The target was an IS200/IS605 family transposase from bacteria.

Target sequence: MRRSFTQLWVHCVWATWDRTPLLVSDGERAVYVAIPAKCDDLGCEPLAIGGIADHVHLVVRIPATLAVARLMKEVKGASSHLVTHQISSGDFFKWHGSYGALTVGKDSVNAVKAYIERQEEHHNAVTIVADWEQCGTNEE

Starting nanobody, numbered sequentially along the chain: QVQLVESGGGLVQAGGSLRLSCAASGSSRRIYYMGWYRQAPGKQRELVAAIILVTRLEYADSVKGRFTLSRDNAKNTVYLQMNSLKPEDTAVYYCNVMNPPDYWGQGTQVTVSS

Modelled complex:
Amino acid sequence: MRRSFTQLWVHCVWATWDRTPLLVSDGERAVYVAIPAKCDDLGCEPLAIGGIADHVHLVVRIPATLAVARLMKEVKGASSHLVTHQISSGDFFKWHGSYGALTVGKDSVNAVKAYIERQEEHHNAVTIVADWEQCGTNEE
Amino acid sequence: QVQLVESGGGLVQAGGSLRLSCAASGSSRRIYYMGWYRQAPGKQRELVAAIILVTRLEYADSVKGRFTLSRDNAKNTVYLQMNSLKPEDTAVYYCNVMNPPDYWGQGTQVTVSS
Repeated sequence: MRRSFTQLWVHCVWATWDRTPLLVSDGERAVYVAIPAKCDDLGCEPLAIGGIADHVHLVVRIPATLAVARLMKEVKGASSHLVTHQISSGDFFKWHGSYGALTVGKDSVNAVKAYIERQEEHHNAVTIVADWEQCGTNEE
Repeated sequence: QVQLVESGGGLVQAGGSLRLSCAASGSSRRIYYMGWYRQAPGKQRELVAAIILVTRLEYADSVKGRFTLSRDNAKNTVYLQMNSLKPEDTAVYYCNVMNPPDYWGQGTQVTVSS
């Protein structure tokens, strides 16, 4: 049997609980390692990850069989678990319960990667793309 | 178990260049964090440069513009090109992989004479 050809990219964005600046120092490093590792486990190809202290962006190529909601549950769970077991501070860490996810066309993948890789620069210079910063709400 | 092989250290005069190399092997999963730390006598180990995922680079402020980190993904190898070296860059340089857990190289001495 032949496998189907797919090229499916999603730009995911989500925040810390209450937009608290929790993504700092070793916690930030742990998050940026745990999420790509979990993407690998799920058969995804992570292309870029970045953010500032209160939110994370991920652009990832996903298999046709993976629901975006499952991807988000898994990467949030893995990253929050590593942060709480990796950092010595015992500080509070929790993700907001929602997320934003946008499909990314082939011609836009490199632009989204570049945006994600320069998150601090974009937020400092106020060169953000508002549609790419939508993290969702707690509704529904 | 991840194993790290470091090379490229040595003695160089101020203003000179060195290229450090760190090859990682033995990982059962892709390695998404590789970096270099350094430790001078009497000081704490500090980050020099790291690459996260394929493309995200972080540098210590003291080395920006002088050091360049690059990665050969096929070989799981990172290279630290160190230009315009200063005596204050003298330290033992350690390769690091976070996969969890952290893995550390044995260190390579870099000595910059004035």

All structures were modelled, and every effect on binding was judged from how the predicted interface scored, without any measurement.

The first candidate carried L53W in CDR2 and ranked level with the starting design, which served as the template. The leucine had rested against target P36 and the strand from P46 to I49, and tryptophan covered the same residues. Elsewhere, binder I52 gained a contact with target R29, while the hydrogen bond from binder T55 to target E117 and some CDR1 packing disappeared. This largely nonpolar patch apparently accepted a bigger side chain without rewarding it, and leucine was kept.

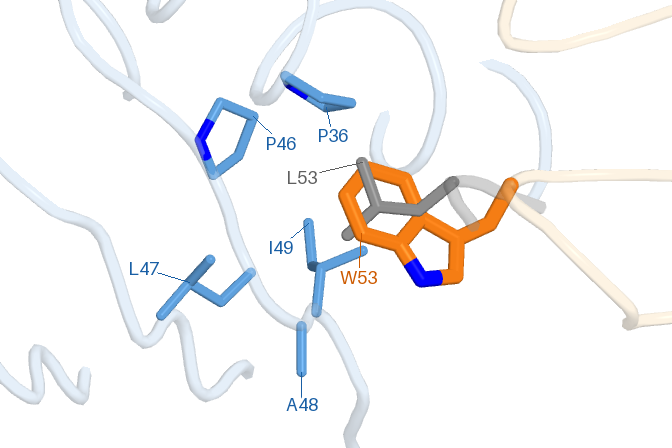
L53W is shown beside target P36 and P46 to I49, with the old side chain in gray, the new one in orange and target residues in blue. Only one of the repeated predictions is pictured each time, with dashes for its possible hydrogen bonds; a bond that most other predictions lack is treated as absent in the text.

Combining R29G and Y32A in CDR1 with L53I in CDR2 gave a candidate that scored far below the template. Binder R29 had formed a salt bridge with target D41, and binder Y32 had lain against target P36, A37, D40 and P46 while hydrogen bonding to D40. Glycine and alanine could supply neither polar interaction, and isoleucine changed the shape presented to the strand. No reliable binding pose was predicted, so the cost could not be divided among the substitutions.

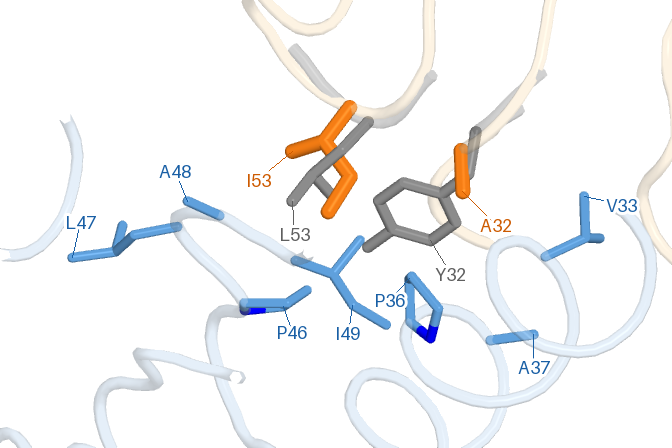
L53I and Y32A are shown with target V33, P36, A37 and P46 to I49.

With P100R in CDR3, the nanobody underperformed the template in silico. Proline had sat against target V33 and L82, whereas arginine only grazed target A37 and D41 and made no salt bridge. A long, charged side chain was probably a poor exchange for nonpolar contact at this spot.

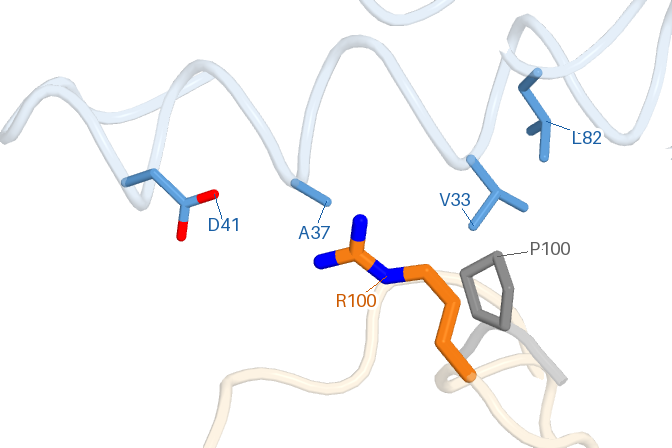
P100R is shown with target V33, A37, D41 and L82.

The next candidate joined P100R to L53I and R56E in CDR2, and it ranked far worse than the template. The model could not place it on the target with confidence. Binder R56 had leaned on target Y32, and glutamate would bring negative charge into a neighbourhood containing target E28 and E117. Repulsion was plausible but could not be separated from the changes at the two nonpolar patches.

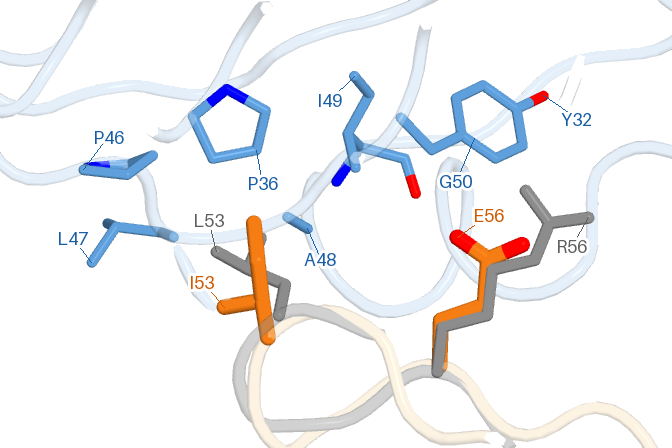
L53I and R56E are shown with target Y32, P36 and P46 to G50.

S28K in CDR1 left the ranking essentially unchanged. Neither serine nor lysine made a lasting contact with the target, so the added charge seemed to have no partner. Nearby, binder R30 stopped resting on target D40, at no evident cost. The starting design remained the template.

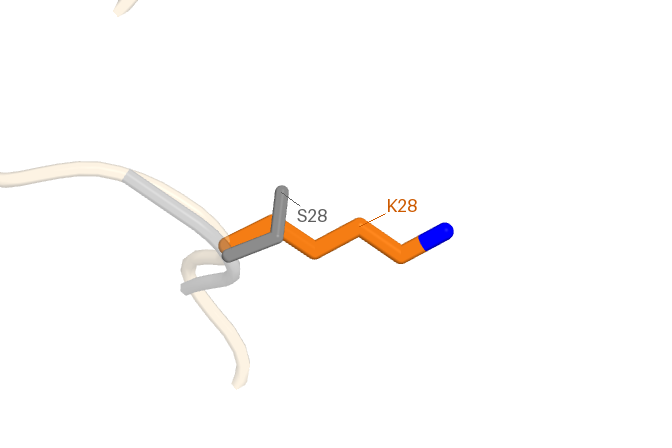
S28K is shown with no target residue close enough to be drawn.

The CDR1 substitution Y32H outperformed the template in silico. Histidine preserved the tyrosine's hydrogen bond to target D40 and its packing against P36 and D40, but no longer reached A37 or P46. Meanwhile, binder R30 went from simply touching D40 to forming a salt bridge with it. A compact polar ring may have suited the space around this aspartate better, despite covering less surface. This candidate became the template.

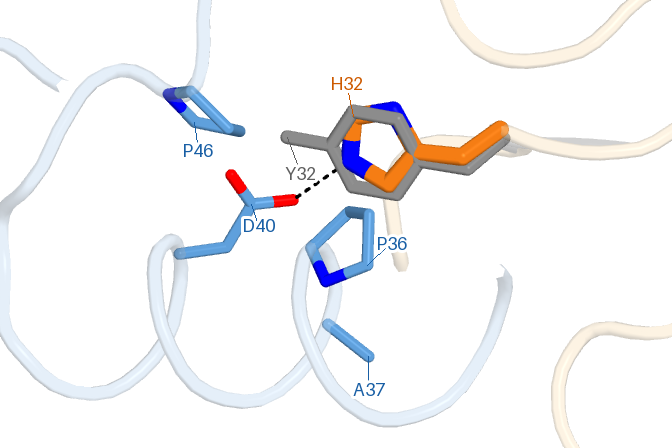
Y32H is shown with target P36, A37, D40 and P46.

A candidate bearing R29E and H32W in CDR1 and M98W in CDR3 was inferior to the new template by the score. The glutamate lost the arginine's salt bridge to target D41. W32 spread over target P36, A37, D40 and P46 but gave up the hydrogen bond, while W98 retained the methionine's contacts with target R29, A30, V33 and L82 and added I87. The larger rings apparently did not make up for the missing polar interactions, although no substitution was isolated.

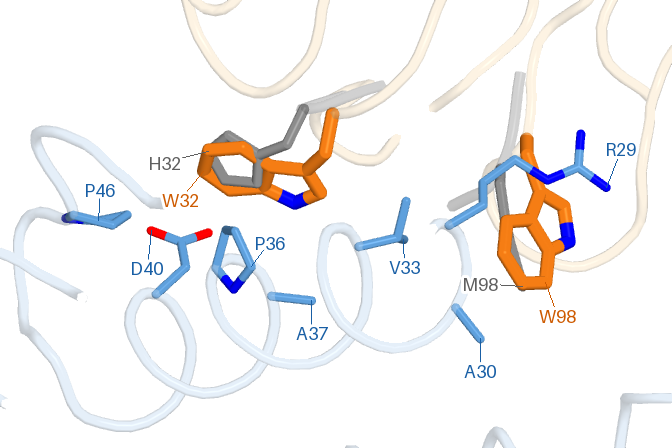
M98W and H32W are shown with target R29, A30, V33, P36, A37, D40 and P46.

T55S in CDR2, together with P100I and P101G in CDR3, scored above the template. Serine kept the threonine's hydrogen bond to target E117 and added one to K113. Isoleucine retained the proline's contact with target L82 and traded V33 for A37, while position 101 stayed clear of the target. Binder L53 also gained contact with target L47, and binder R56 with E117. Removing consecutive prolines may have let the loop seat a nonpolar side chain more comfortably, but the credit belonged to the group, which was carried forward whole.

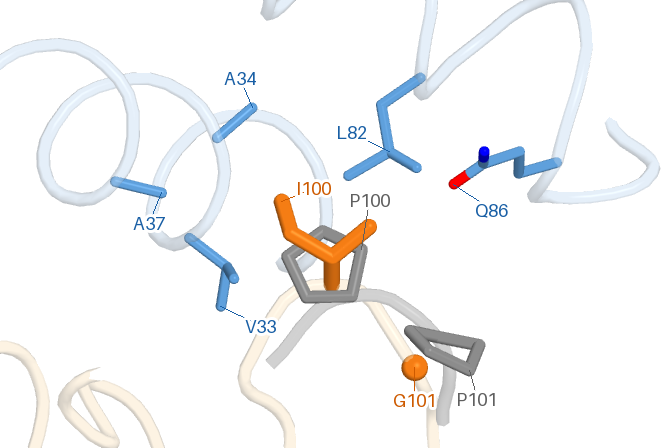
P100I and P101G are shown with target V33, A34, A37, L82 and Q86.

Pairing R30H in CDR1 with R56N in CDR2 produced a candidate that ranked worse than this template. Histidine only brushed target D40, where arginine had made a salt bridge. Asparagine preserved the hydrogen bond of R56 to the backbone of target I49 and its contact with E117, but lost both the packing and the hydrogen bond with target Y32. It was probably too short to span all these partners, though either substitution could have contributed to the decline.

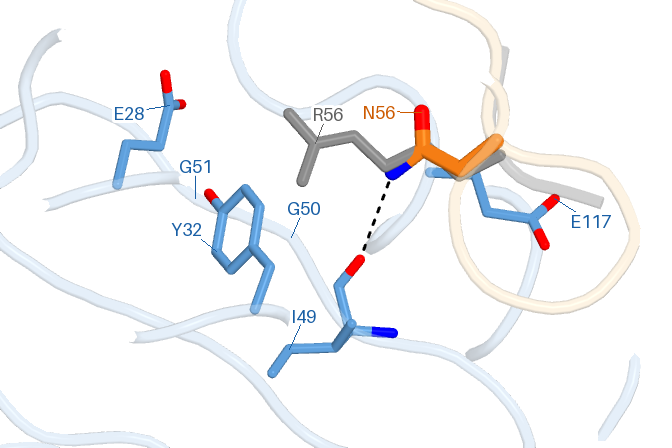
R56N is shown with target E28, Y32, I49 to G51 and E117.

On its own, R30K in CDR1 scored on a par with the template and was not adopted. Lysine kept the positive charge but made only a glancing contact with target D40. The salt bridge therefore appeared dispensable, which suggested that R56N had been the costlier half of the preceding pair.

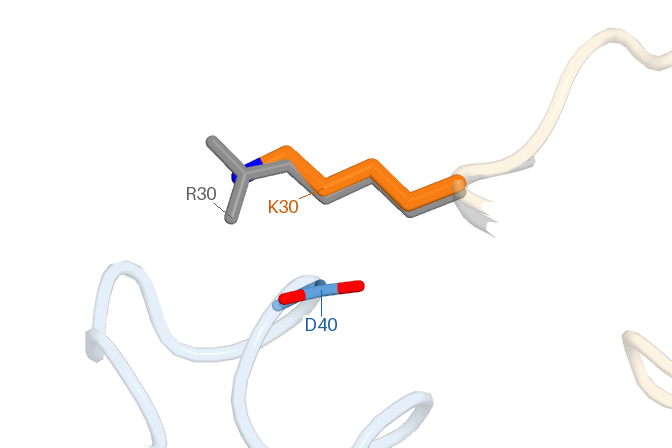
R30K is shown with target D40.

R29H, R56F and M98D, one in each CDR, together underperformed the template by a wide margin in silico. Histidine lost the arginine's salt bridge to target D41 and its hydrogen bond to the backbone of A37. Phenylalanine lay against target Y32, G50 and E117, but could not donate the hydrogen bonds that R56 had made. Aspartate formed a salt bridge with target R29 while giving up the methionine's contacts with A30 and I87. The new ion pair was evidently not enough to offset the combined losses.

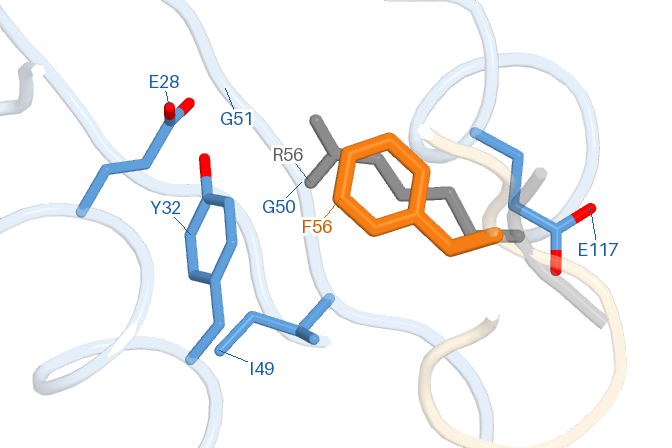
R56F is shown with target E28, Y32, I49 to G51 and E117.

The candidate with R29Y in CDR1 and N99V in CDR3 was also far inferior by the score. Tyrosine made no stable contact in place of the arginine's bonds to target A37 and D41, and binder I100 came away from target A37 and L82. Valine, like asparagine, merely skimmed target V33. Loss of the arginine seemed the likelier cause, as every candidate lacking it had fared poorly, although it was never replaced alone.

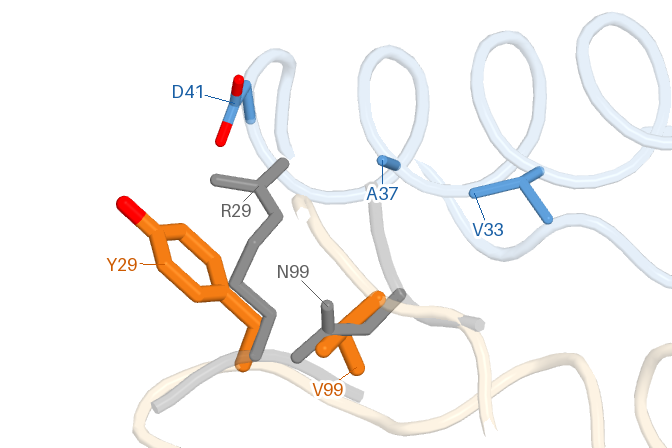
R29Y and N99V are shown with target V33, A37 and D41.

Y33K, a single substitution in CDR1, ranked far worse than the template. The tyrosine had lain against target R29 and V33, and lysine held on to neither. CDR3 loosened too, with binder M98 leaving target I87 and binder I100 leaving A37 and L82. The ring probably both covered this part of the helix and supported the neighbouring loop, roles ill suited to a flexible positive side chain near a target arginine.

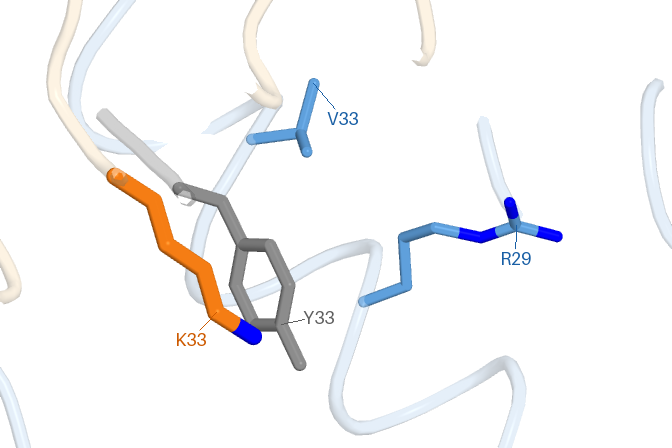
Y33K is shown with target R29 and V33.

When R30K was combined with V54Y in CDR2, the candidate scored above the template. Lysine again replaced the salt bridge to target D40 with a faint contact, and neither valine nor tyrosine at position 54 engaged the target steadily. Because R30K alone had been neutral, the gain pointed to V54Y, by itself or in concert with the lysine. The contacts did not explain it. Both substitutions entered the template.

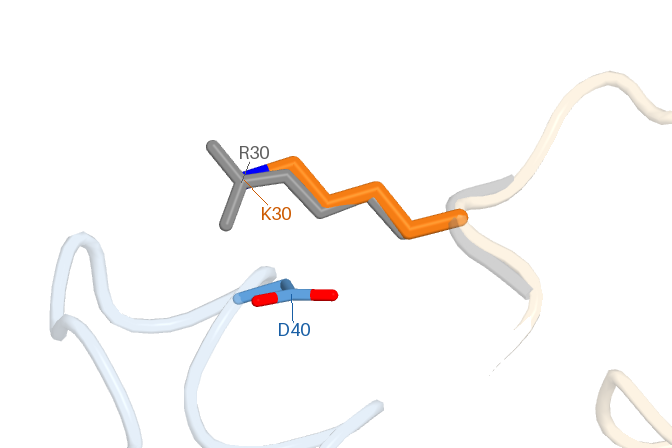
R30K is shown with target D40.

Introducing Y33P in CDR1 and M98G in CDR3 put the nanobody far below this template in score. Both original side chains had covered target R29 and V33, with methionine also reaching A30, and without them no dependable pose emerged. Stripping the cover from this helix face was a likely cause, though proline and glycine could also have disturbed the loop backbones.

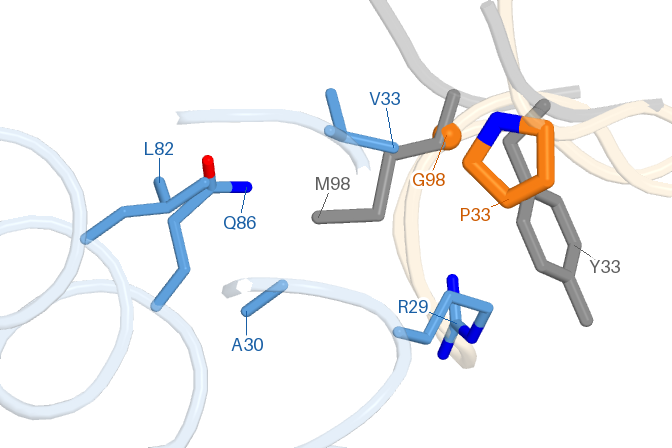
M98G and Y33P are shown with target R29, A30, V33, L82 and Q86, with the variant laid onto the earlier design's pose.

S55T in CDR2, with N99Q and I100V in CDR3, underperformed the template in silico. Threonine kept the serine's hydrogen bonds to target K113 and E117, and glutamine stayed as marginal to target V33 as asparagine had been. The clearest change was at position 100, where isoleucine had nestled against target A34, A37 and L82 but valine only grazed V33, L82 and Q86. Valine may have been too small for the site, although binder L53 also lost target L47 and the substitutions were not separated.

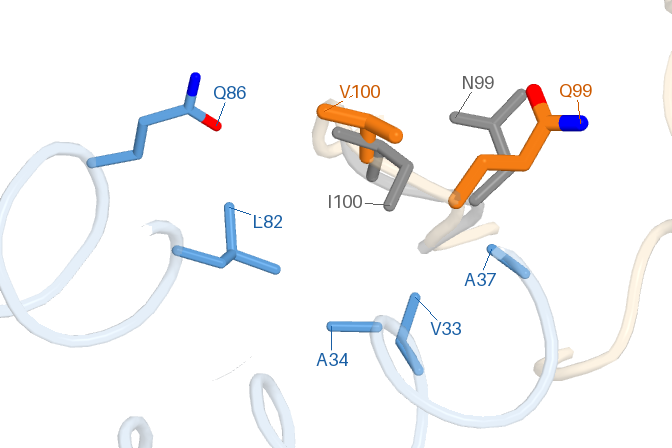
I100V and N99Q are shown with target V33, A34, A37, L82 and Q86.

G101D in CDR3 ranked neither better nor worse than the template. Glycine had made no persistent contact, and aspartate came only lightly against target Q86. The position seemed peripheral enough to tolerate a charge, and glycine was retained.

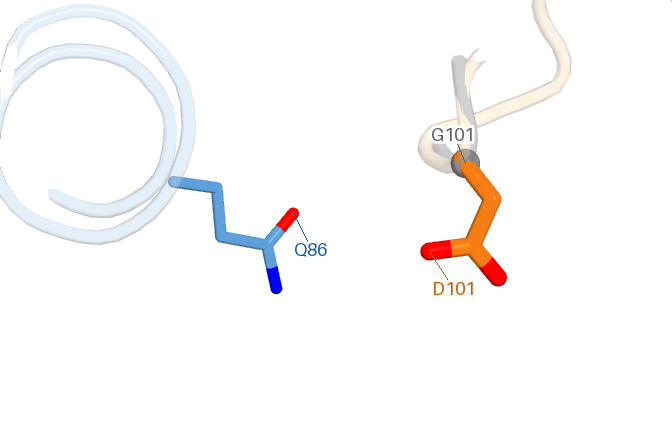
G101D is shown with target Q86.

Restoring two starting residues, through H32Y in CDR1 and G101P in CDR3, gave a candidate that was far inferior to the template by the score. Tyrosine kept the histidine's contact with target P36 and hydrogen bond to D40, and added packing on D40 and P46. Proline, like glycine, stayed off the target, but the adjacent binder I100 lost target A37. The result agreed with the earlier preference for histidine, and a stiffer CDR3 may have added to the cost.

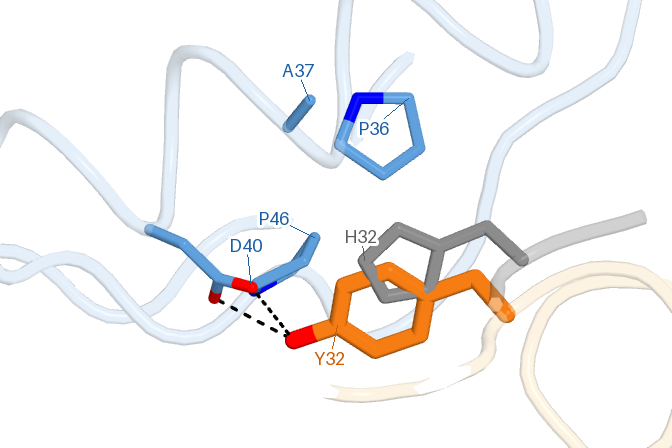
H32Y is shown with target P36, A37, D40 and P46.

The best design overall was thus the template carrying R30K, Y32H, V54Y, T55S, P100I and P101G. It ranked far better than the starting nanobody, and its interface was predicted with confidence.

Final sequence: QVQLVESGGGLVQAGGSLRLSCAASGSSRKIHYMGWYRQAPGKQRELVAAIILYSRLEYADSVKGRFTLSRDNAKNTVYLQMNSLKPEDTAVYYCNVMNIGDYWGQGTQVTVSS

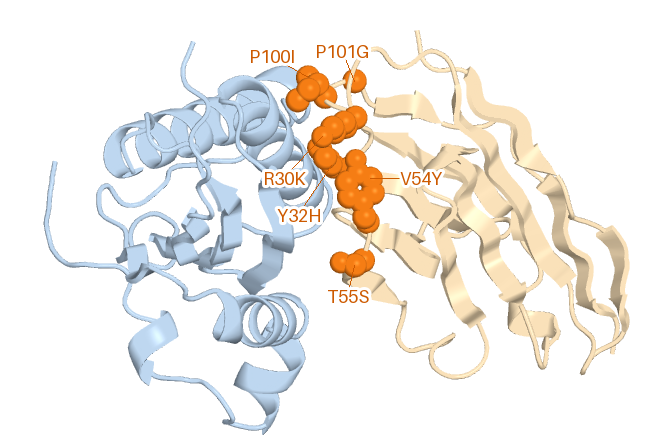
The whole final complex is shown with the target in pale blue, the binder in pale orange and the side chains that differ from the start as orange spheres.

Taken together, the predictions favored a binder that covered the target helix around V33 and A37 with nonpolar side chains and met its charged residues with polar partners. The cover came from an aromatic ring at binder position 33, methionine at 98 and isoleucine at 100, with leucine at 53 extending it onto the target strand. The favored polar partners were arginine at binder position 29 for target D41, histidine at 32 for D40, a small hydroxyl side chain at 55 for K113 and E117, and arginine at 56 for target Y32 and the I49 backbone. Binder I52 against target Y32 and the salt bridge from binder D102 to target R29 persisted but were never varied. Tyrosine at 54 accompanied a gain without a steady contact.

The predictions argued most directly against lysine at binder position 33 and arginine at 100. Less certainly, since the evidence came from combined substitutions, they disfavored removing the arginines at 29 and 56, shrinking 98 or 100, and returning proline to 101. Extra bulk at 32 or 53 brought no predicted advantage, even where it touched more of the target.